Editing a nanobody against an ESAT-6-like protein from Nocardia

An aspartate sits on a helix of the target, an ESAT-6-like protein from Nocardia, with a glycine one turn away on one side and a glutamate one turn away on the other. The binder that faces this patch is a 124-residue nanobody. All structures here are computed, and every effect on binding is an estimate that no experiment has checked.

Target sequence: MAEGSLQADPAALRQAATDLRGHHFRLHEALSAIRAEHENLAQLWTGPAADHASAVWEELRPRLGQHIDKISEFATSLTTTANTLTEQDDQNADTVTSTTSSLDLP

Starting binder sequence: QVQLQESGGGLVQAGGSLKLSCTASGLPFFRHSTGWFRQIARKKREFVASISGSGWITNYLDSVKGRFIISRDDAKNTLYLQMNSLKPEDTAVYYCAASKLASARTREEEYQYWGQGTQVTVSS

Here is the predicted structure of the unmutated complex.
Amino acid sequence: MAEGSLQADPAALRQAATDLRGHHFRLHEALSAIRAEHENLAQLWTGPAADHASAVWEELRPRLGQHIDKISEFATSLTTTANTLTEQDDQNADTVTSTTSSLDLP
Amino acid sequence: QVQLQESGGGLVQAGGSLKLSCTASGLPFFRHSTGWFRQIARKKREFVASISGSGWITNYLDSVKGRFIISRDDAKNTLYLQMNSLKPEDTAVYYCAASKLASARTREEEYQYWGQGTQVTVSS
């Protein structure tokens, strides 16, 4: 169970996952455009200052990649959590039904 | 339904080059770690190269680093492996694989979707 008063609703989790995937796509497109502009700049700009800027970019690039990948994984995690909760609800309902039938209730 | 299909395998002389391709339907590569594995006859399938969903993080098997280049074209949803300076020990069936997760992965068990494989044969 999630800590505190948070209510886990599979439909809400699926909607959040959909929204995050939309945000992820827009970020991916924006960062792809920035990467392309950096590649163009690297062809046009040379010298010690350009070498420094390239080094900063190479340090930054994998961290940006990691963050974008984590957003995608978070959306996947929300979908997985929603599916798990749906399966638990189905199993709980089946267990209650089976127990009631076994007890020969009125 | 996710489907992966490799192409570009074949016979090549040692020192030569090949470029493998993998196309996917039902799975956008920009959300998934994708990569190449190979199976040398009568051996375990081994990791060759991977690229993260963002496309910015790559990993390589040490013995292929500097010779093989993994890349991707997101508009075509196509993964590539450029294999240069090929050696007879690179002879294997090469498999395209995709993970449900986006961060670059190197372990076989972290990949859920697999192609049929394409044969690469490097003659001496």

Residues are numbered sequentially along each chain, not by an antibody scheme. Each mutant is made from, and compared with, the working design, meaning the best binder so far.

Do S54->I and G55->R make this nanobody a weaker binder of the target? Yes, it is predicted to be much weaker. In the binder's CDR2 loop, S54 lies against target G65 and hydrogen bonds to the aspartate, D69, while G55 only grazes target R35. The mutant has no reliable modelled placement. Isoleucine lacks serine's hydroxyl, and arginine brings positive charge near R35, so either edit could be responsible.

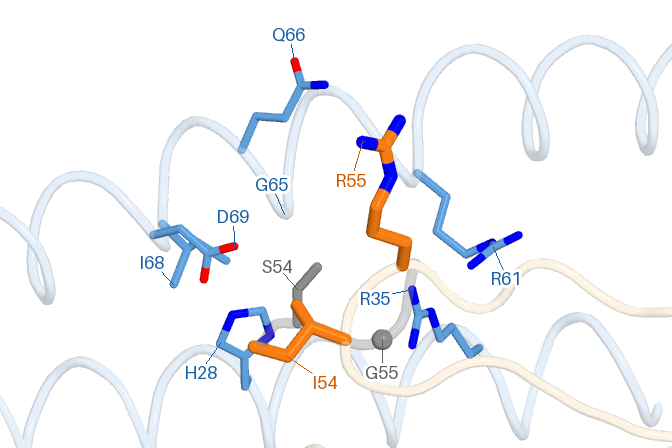
S54->I and G55->R, with old side chains in gray, new ones in orange, and target residues including R35, G65 and D69 in blue. Each close-up shows one of several predicted models, with close polar atoms joined by dashes; only those that persist from model to model count as bonds in the text.

Do F30->S and S54->Q leave binding unchanged? No, predicted binding falls sharply. Binder F30, in CDR1, rests on the rings of target H24, F25 and H28. Serine would cover little of that surface, and glutamine may be too long for the space beside target G65. With no dependable structure for the mutant, both explanations are inferences.

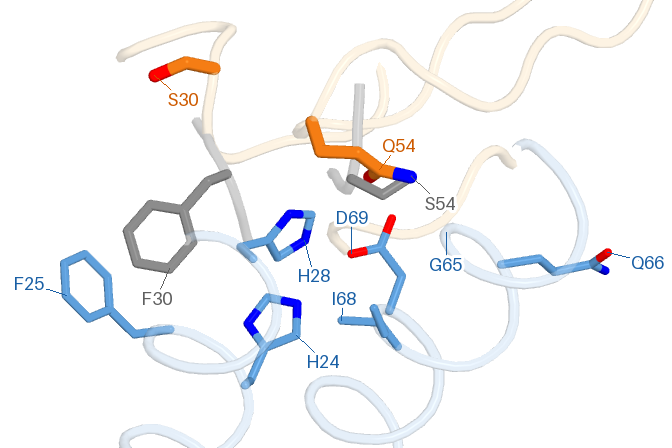
F30->S and S54->Q with target H24, F25, H28, G65 and D69.

Are G53->R and K100->H likely to hurt the interaction? Yes, they are expected to hurt it badly. Binder G53 in CDR2 just brushes target D69, as K100 in CDR3 does target T76. Such faint contacts do not explain why the mutant finds no convincing fit, though a glycine may occupy a spot with no room for a side chain.

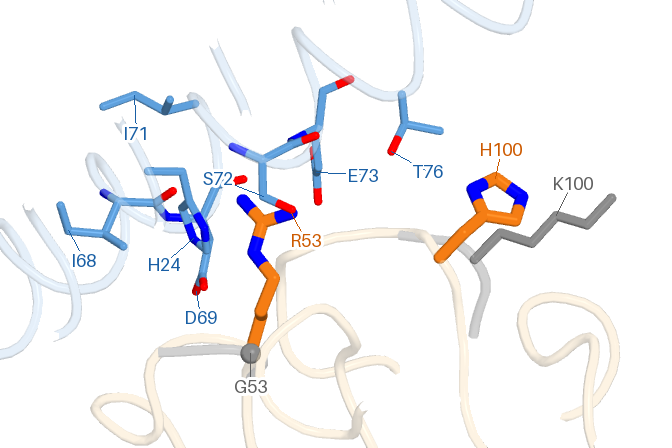
G53->R and K100->H, overlaid on the working design's pose, with target D69, S72 and T76.

What's the binding verdict on S52->Y and G53->P? Unfavorable: much weaker predicted binding. Binder S52 hydrogen bonds to target D69, a bond that the far longer tyrosine is unlikely to reproduce. Proline also restricts a backbone that glycine leaves flexible. The modelled complex is too uncertain to show which matters more.

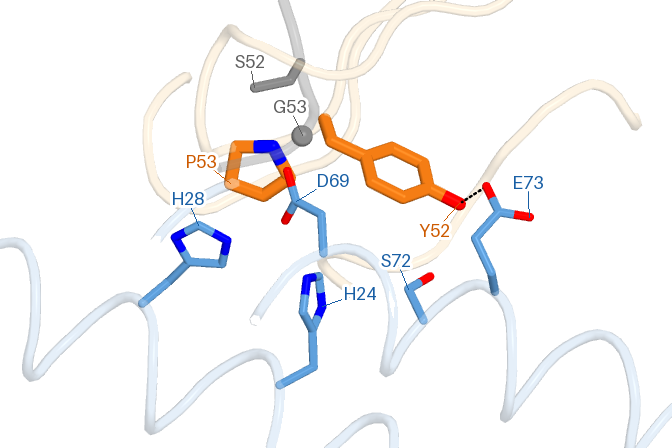
S52->Y and G53->P with target D69, S72 and E73.

What consequence does I57->P have for binding? It is predicted to become weaker. Binder I57 in CDR2 lies across target P62 and Q66, whereas proline scarcely reaches Q66. Binder W56 also loses touch with target L64 and G65, although binder S54 gains a hydrogen bond to the G65 backbone. Proline probably both removes packing surface and shifts the loop.

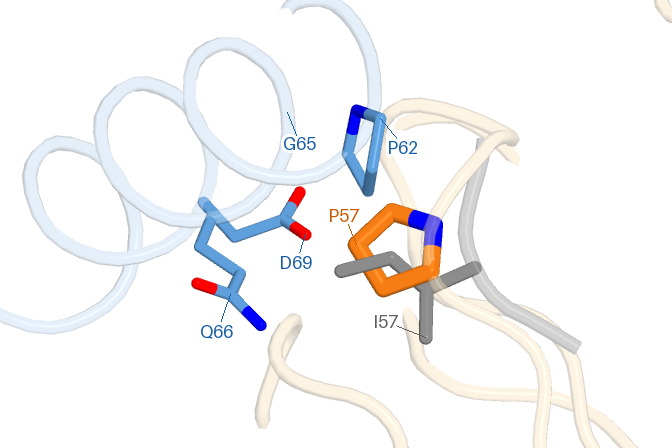
I57->P with target P62, G65 and Q66.

Does R31->A improve binding? No, it is computed to be roughly neutral. Binder R31 in CDR1 leans on target R21, putting like charges close together. Alanine gives up that contact and makes a backbone hydrogen bond to target S72. The lost packing may offset the relief from repulsion, and the edit is not kept.

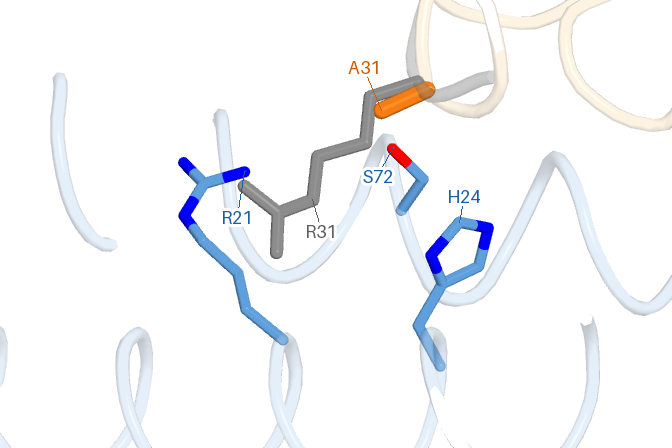
R31->A with target R21, H24 and S72.

Do G53->P and A102->S make the nanobody a weaker binder? Yes, far weaker in the prediction. Binder A102 in CDR3 sits against target D69 and makes a backbone hydrogen bond to target E73, while binder G53 skims D69. The mutant cannot be placed with confidence. Proline at 53 again accompanies a large loss, but the serine may contribute too.

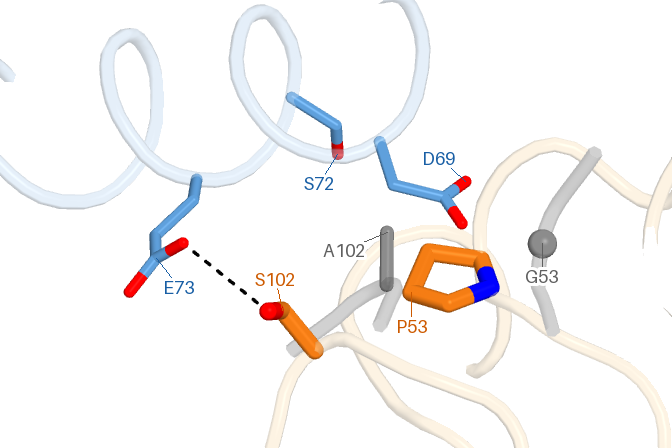
G53->P and A102->S with target D69, S72 and E73.

Does W56->Y leave binding unchanged? Yes, predicted binding is about the same. Binder W56 in CDR2 spreads over target L31, R35, W57, R61, L64 and G65, with a backbone hydrogen bond to R61. Tyrosine keeps only the packing against L31, R35 and R61. Meanwhile binder R31 gains hydrogen bonds to target H24 and the R21 backbone, which may compensate. The working design keeps tryptophan.

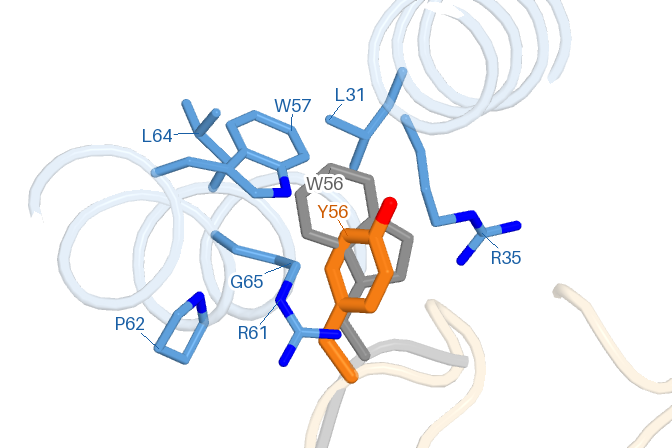
W56->Y with target L31, R35, W57 and R61.

Could you say whether S54->R and L101->A are likely to hurt the interaction? Yes, the predicted loss is large, and no trustworthy arrangement emerges. Arginine might seem a good partner for target D69, but binder S54 sits close against the helix at target G65, where bulk probably outweighs a favorable charge. Shortening binder L101 in CDR3 could also cost its contact with target E73.

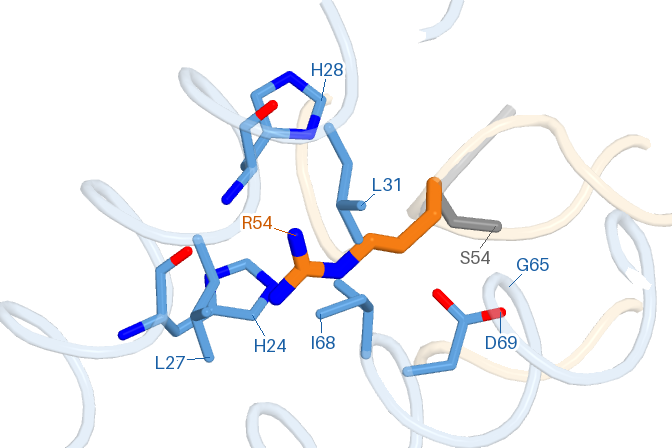
S54->R, overlaid on the working design's pose, with target G65, I68 and D69.

What's the binding verdict on F30->I and Y111->F? Favorable: stronger predicted binding. Binder I30 meets target H24, F25 and H28 just as phenylalanine does, and position 111 in CDR3 has no lasting target contact with either side chain. A compact, branched residue may suit those rings better, but the contacts do not explain the gain or assign it to either edit. Both edits enter the working design.

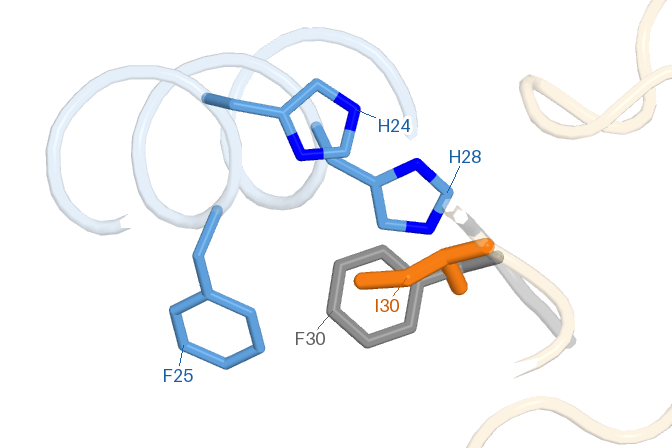
F30->I with target H24, F25 and H28.

What consequence do L101->V and A102->V have for binding? It is predicted to become much weaker. Binder V101 loses leucine's hold on target E73. Binder V102 touches both D69 and E73 of the target but lacks alanine's backbone hydrogen bond to E73, and binder S103 loses its hydrogen bonds to that glutamate as well. Branching close to the backbone may push CDR3 out of bonding position.

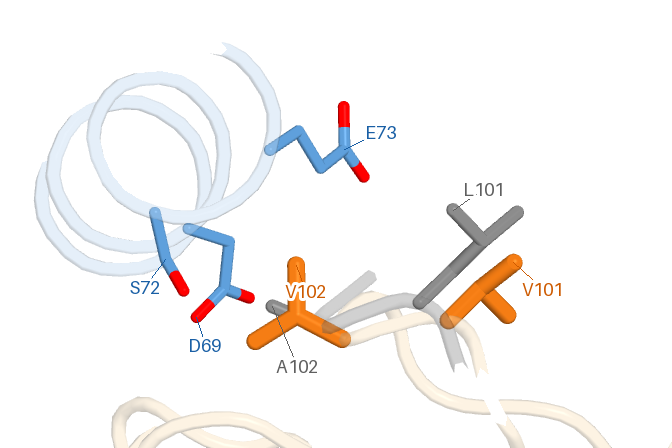
L101->V and A102->V with target D69, S72 and E73.

Do R31->L and W56->F improve binding? No, they make computed binding worse. Binder L31 rests on target H24 instead of R21, removing the close pairing of positive charges. Binder F56 keeps most of tryptophan's contacts but misses target W57 and L64. Tyrosine gives up those same contacts with no net predicted penalty, so they do not clearly account for this loss.

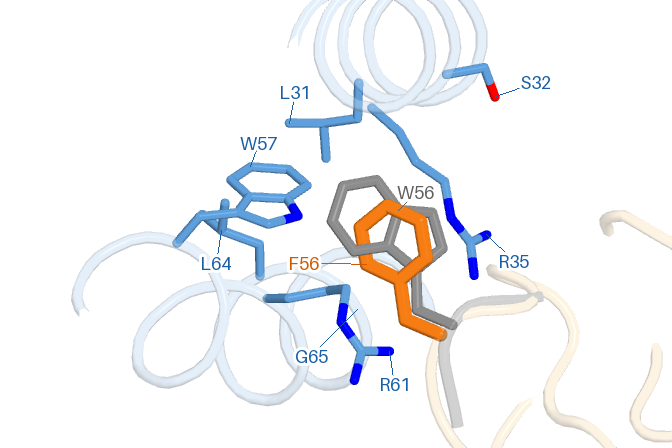
W56->F with target L31, R35, W57, R61 and L64.

Does S54->D make the nanobody a weaker binder? Yes, it is expected to be far weaker. In the working design, S54 nestles against target G65 and I68 and makes a backbone hydrogen bond to target D69. The mutant has no well-defined binding position. Aspartate would bring extra bulk and a negative charge beside D69, a plausible reason why this edit alone does so much harm.

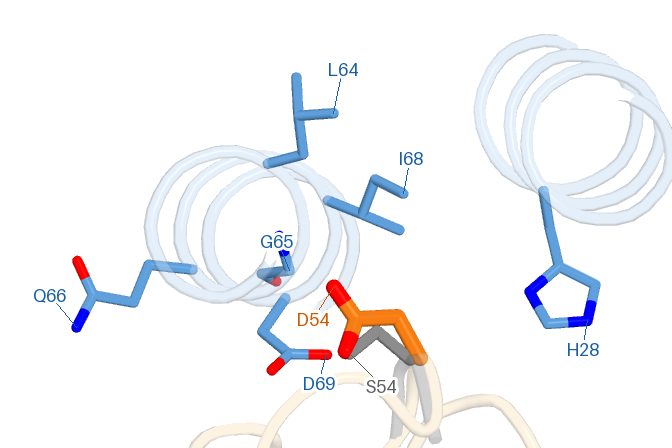
S54->D, overlaid on the working design's pose, with target G65, I68 and D69.

Does W56->M leave binding unchanged? No, predicted binding goes up. Methionine retains the packing against target L31, R35, R61 and G65 and the backbone hydrogen bond to R61. It lets go of target W57 and L64, and binder S54 parts from target I68. A flexible nonpolar chain may settle between the leucine and the arginine stems more easily than a rigid ring, even though it touches less. The working design now carries M56.

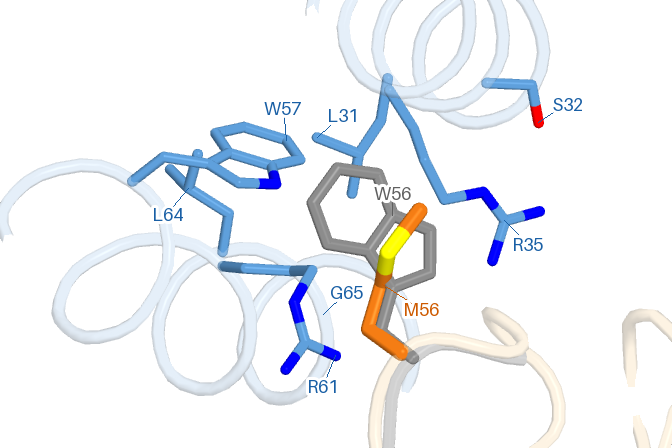
W56->M with target L31, R35, R61 and G65.

Is R31->A likely to hurt the interaction in this new setting? No, the predicted interaction stays about the same. Binder R31 still lies near the like charge of target R21, whereas alanine makes only glancing contact with target H24 and S72. Removing that charge again seems to buy little, and arginine stays.

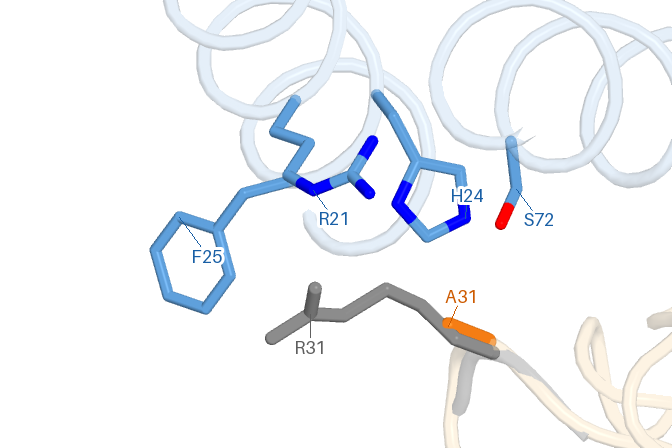
R31->A with target R21, H24, F25 and S72.

What's the binding verdict on M56->S and S103->T? Unfavorable: far weaker predicted binding, with no credible docking. Serine is probably too small and polar to replace methionine against target L31, R35 and R61. Threonine keeps the hydroxyl of binder S103, but its added methyl could disturb the hydrogen bonds to target E73. The effects cannot be separated here.

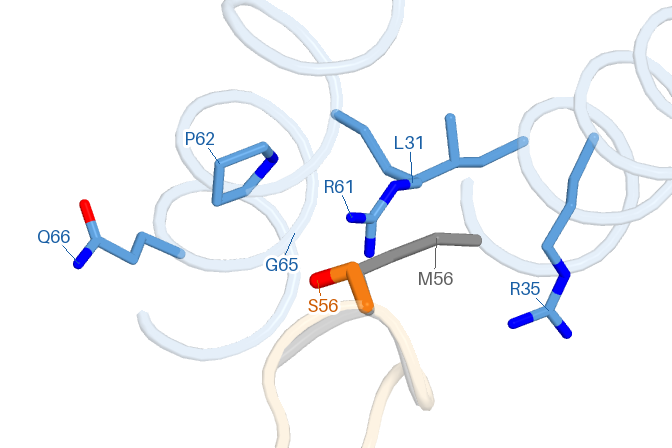
M56->S, overlaid on the working design's pose, with target L31, R35 and R61.

What consequence do G53->M and I57->V have for binding? It is computed to weaken greatly, and the mutant's placement is unresolved. Binder G53 lightly touches target H28 and D69, so methionine may crowd them. Valine trims the side chain that lies on target P62 and Q66. Every replacement of G53 so far accompanies a large loss, though always alongside another edit.

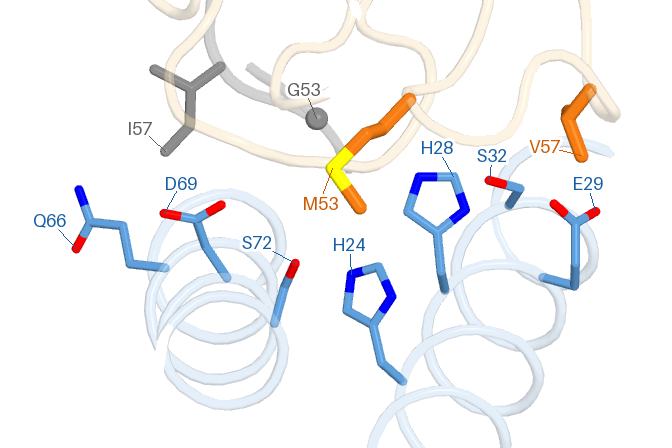
G53->M and I57->V with target H28, Q66 and D69.

Do R31->M and M56->W improve binding? No, they make predicted binding much worse. Binder M31 trades arginine's charge for packing against target R21 and S72. Tryptophan reaches target W57 and L64 again but lacks the backbone hydrogen bond to target R61. Binder S54 regains target I68 while losing its side-chain hydrogen bond to target D69. Undoing the favorable methionine probably explains part of the drop, and the share due to M31 is unknown.

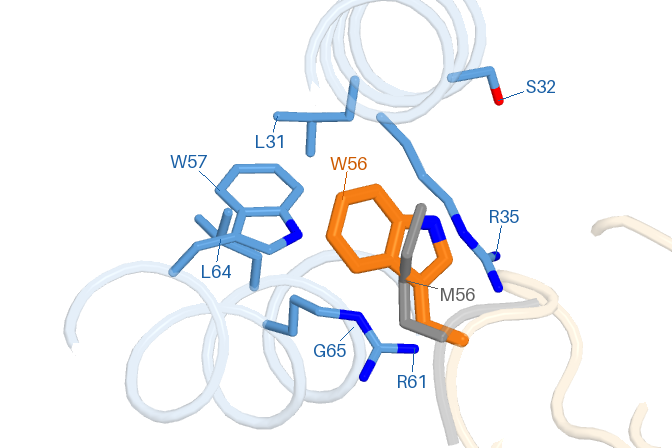
M56->W with target L31, R35, W57, R61 and L64.

The best design overall carries F30->I, W56->M and Y111->F. It is predicted to bind far better than the starting nanobody, with moderate confidence in its modelled interface.

Final binder sequence: QVQLQESGGGLVQAGGSLKLSCTASGLPFIRHSTGWFRQIARKKREFVASISGSGMITNYLDSVKGRFIISRDDAKNTLYLQMNSLKPEDTAVYYCAASKLASARTREEEFQYWGQGTQVTVSS

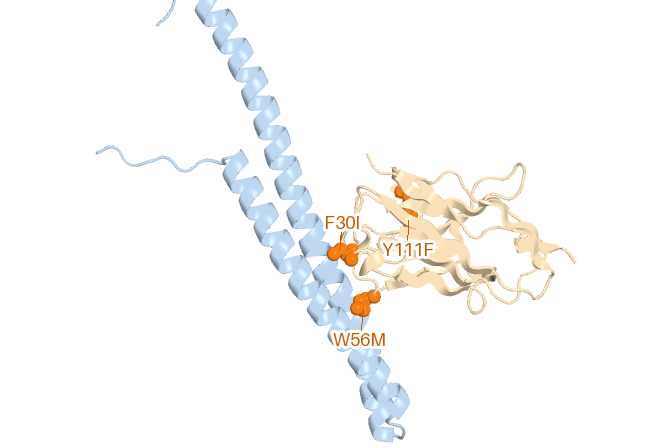
The whole final complex, with the target in pale blue, the binder in pale orange, and the side chains changed by F30->I, W56->M and Y111->F as orange spheres.

What does this target want from a binder? The predictions favor small residues and hydrogen bonds along its acidic helix. Binder S54 fits against target G65 and bonds to D69, with S52 and G53 best left as they are. Binder L101, A102 and S103 hold target E73 through leucine packing and hydrogen bonds from the backbone and the serine hydroxyl. Further hydrogen bonds link binder G55 to target R35 and the binder's framework D74 to target H28.

Around that polar core, the predictions favor medium-sized nonpolar side chains: isoleucine at binder position 30 against target H24, F25 and H28 (tested only together with binder F111), methionine at 56 against target L31, R35 and R61, and isoleucine at 57 against target P62 and Q66. Position 31 accepts arginine or alanine about equally. The predictions argue against aspartate at 54 and proline at 57. Less directly, through paired edits, they also argue against bulky residues at 52 to 54, a small polar residue at 56, and branching next to the backbone at 101 to 103.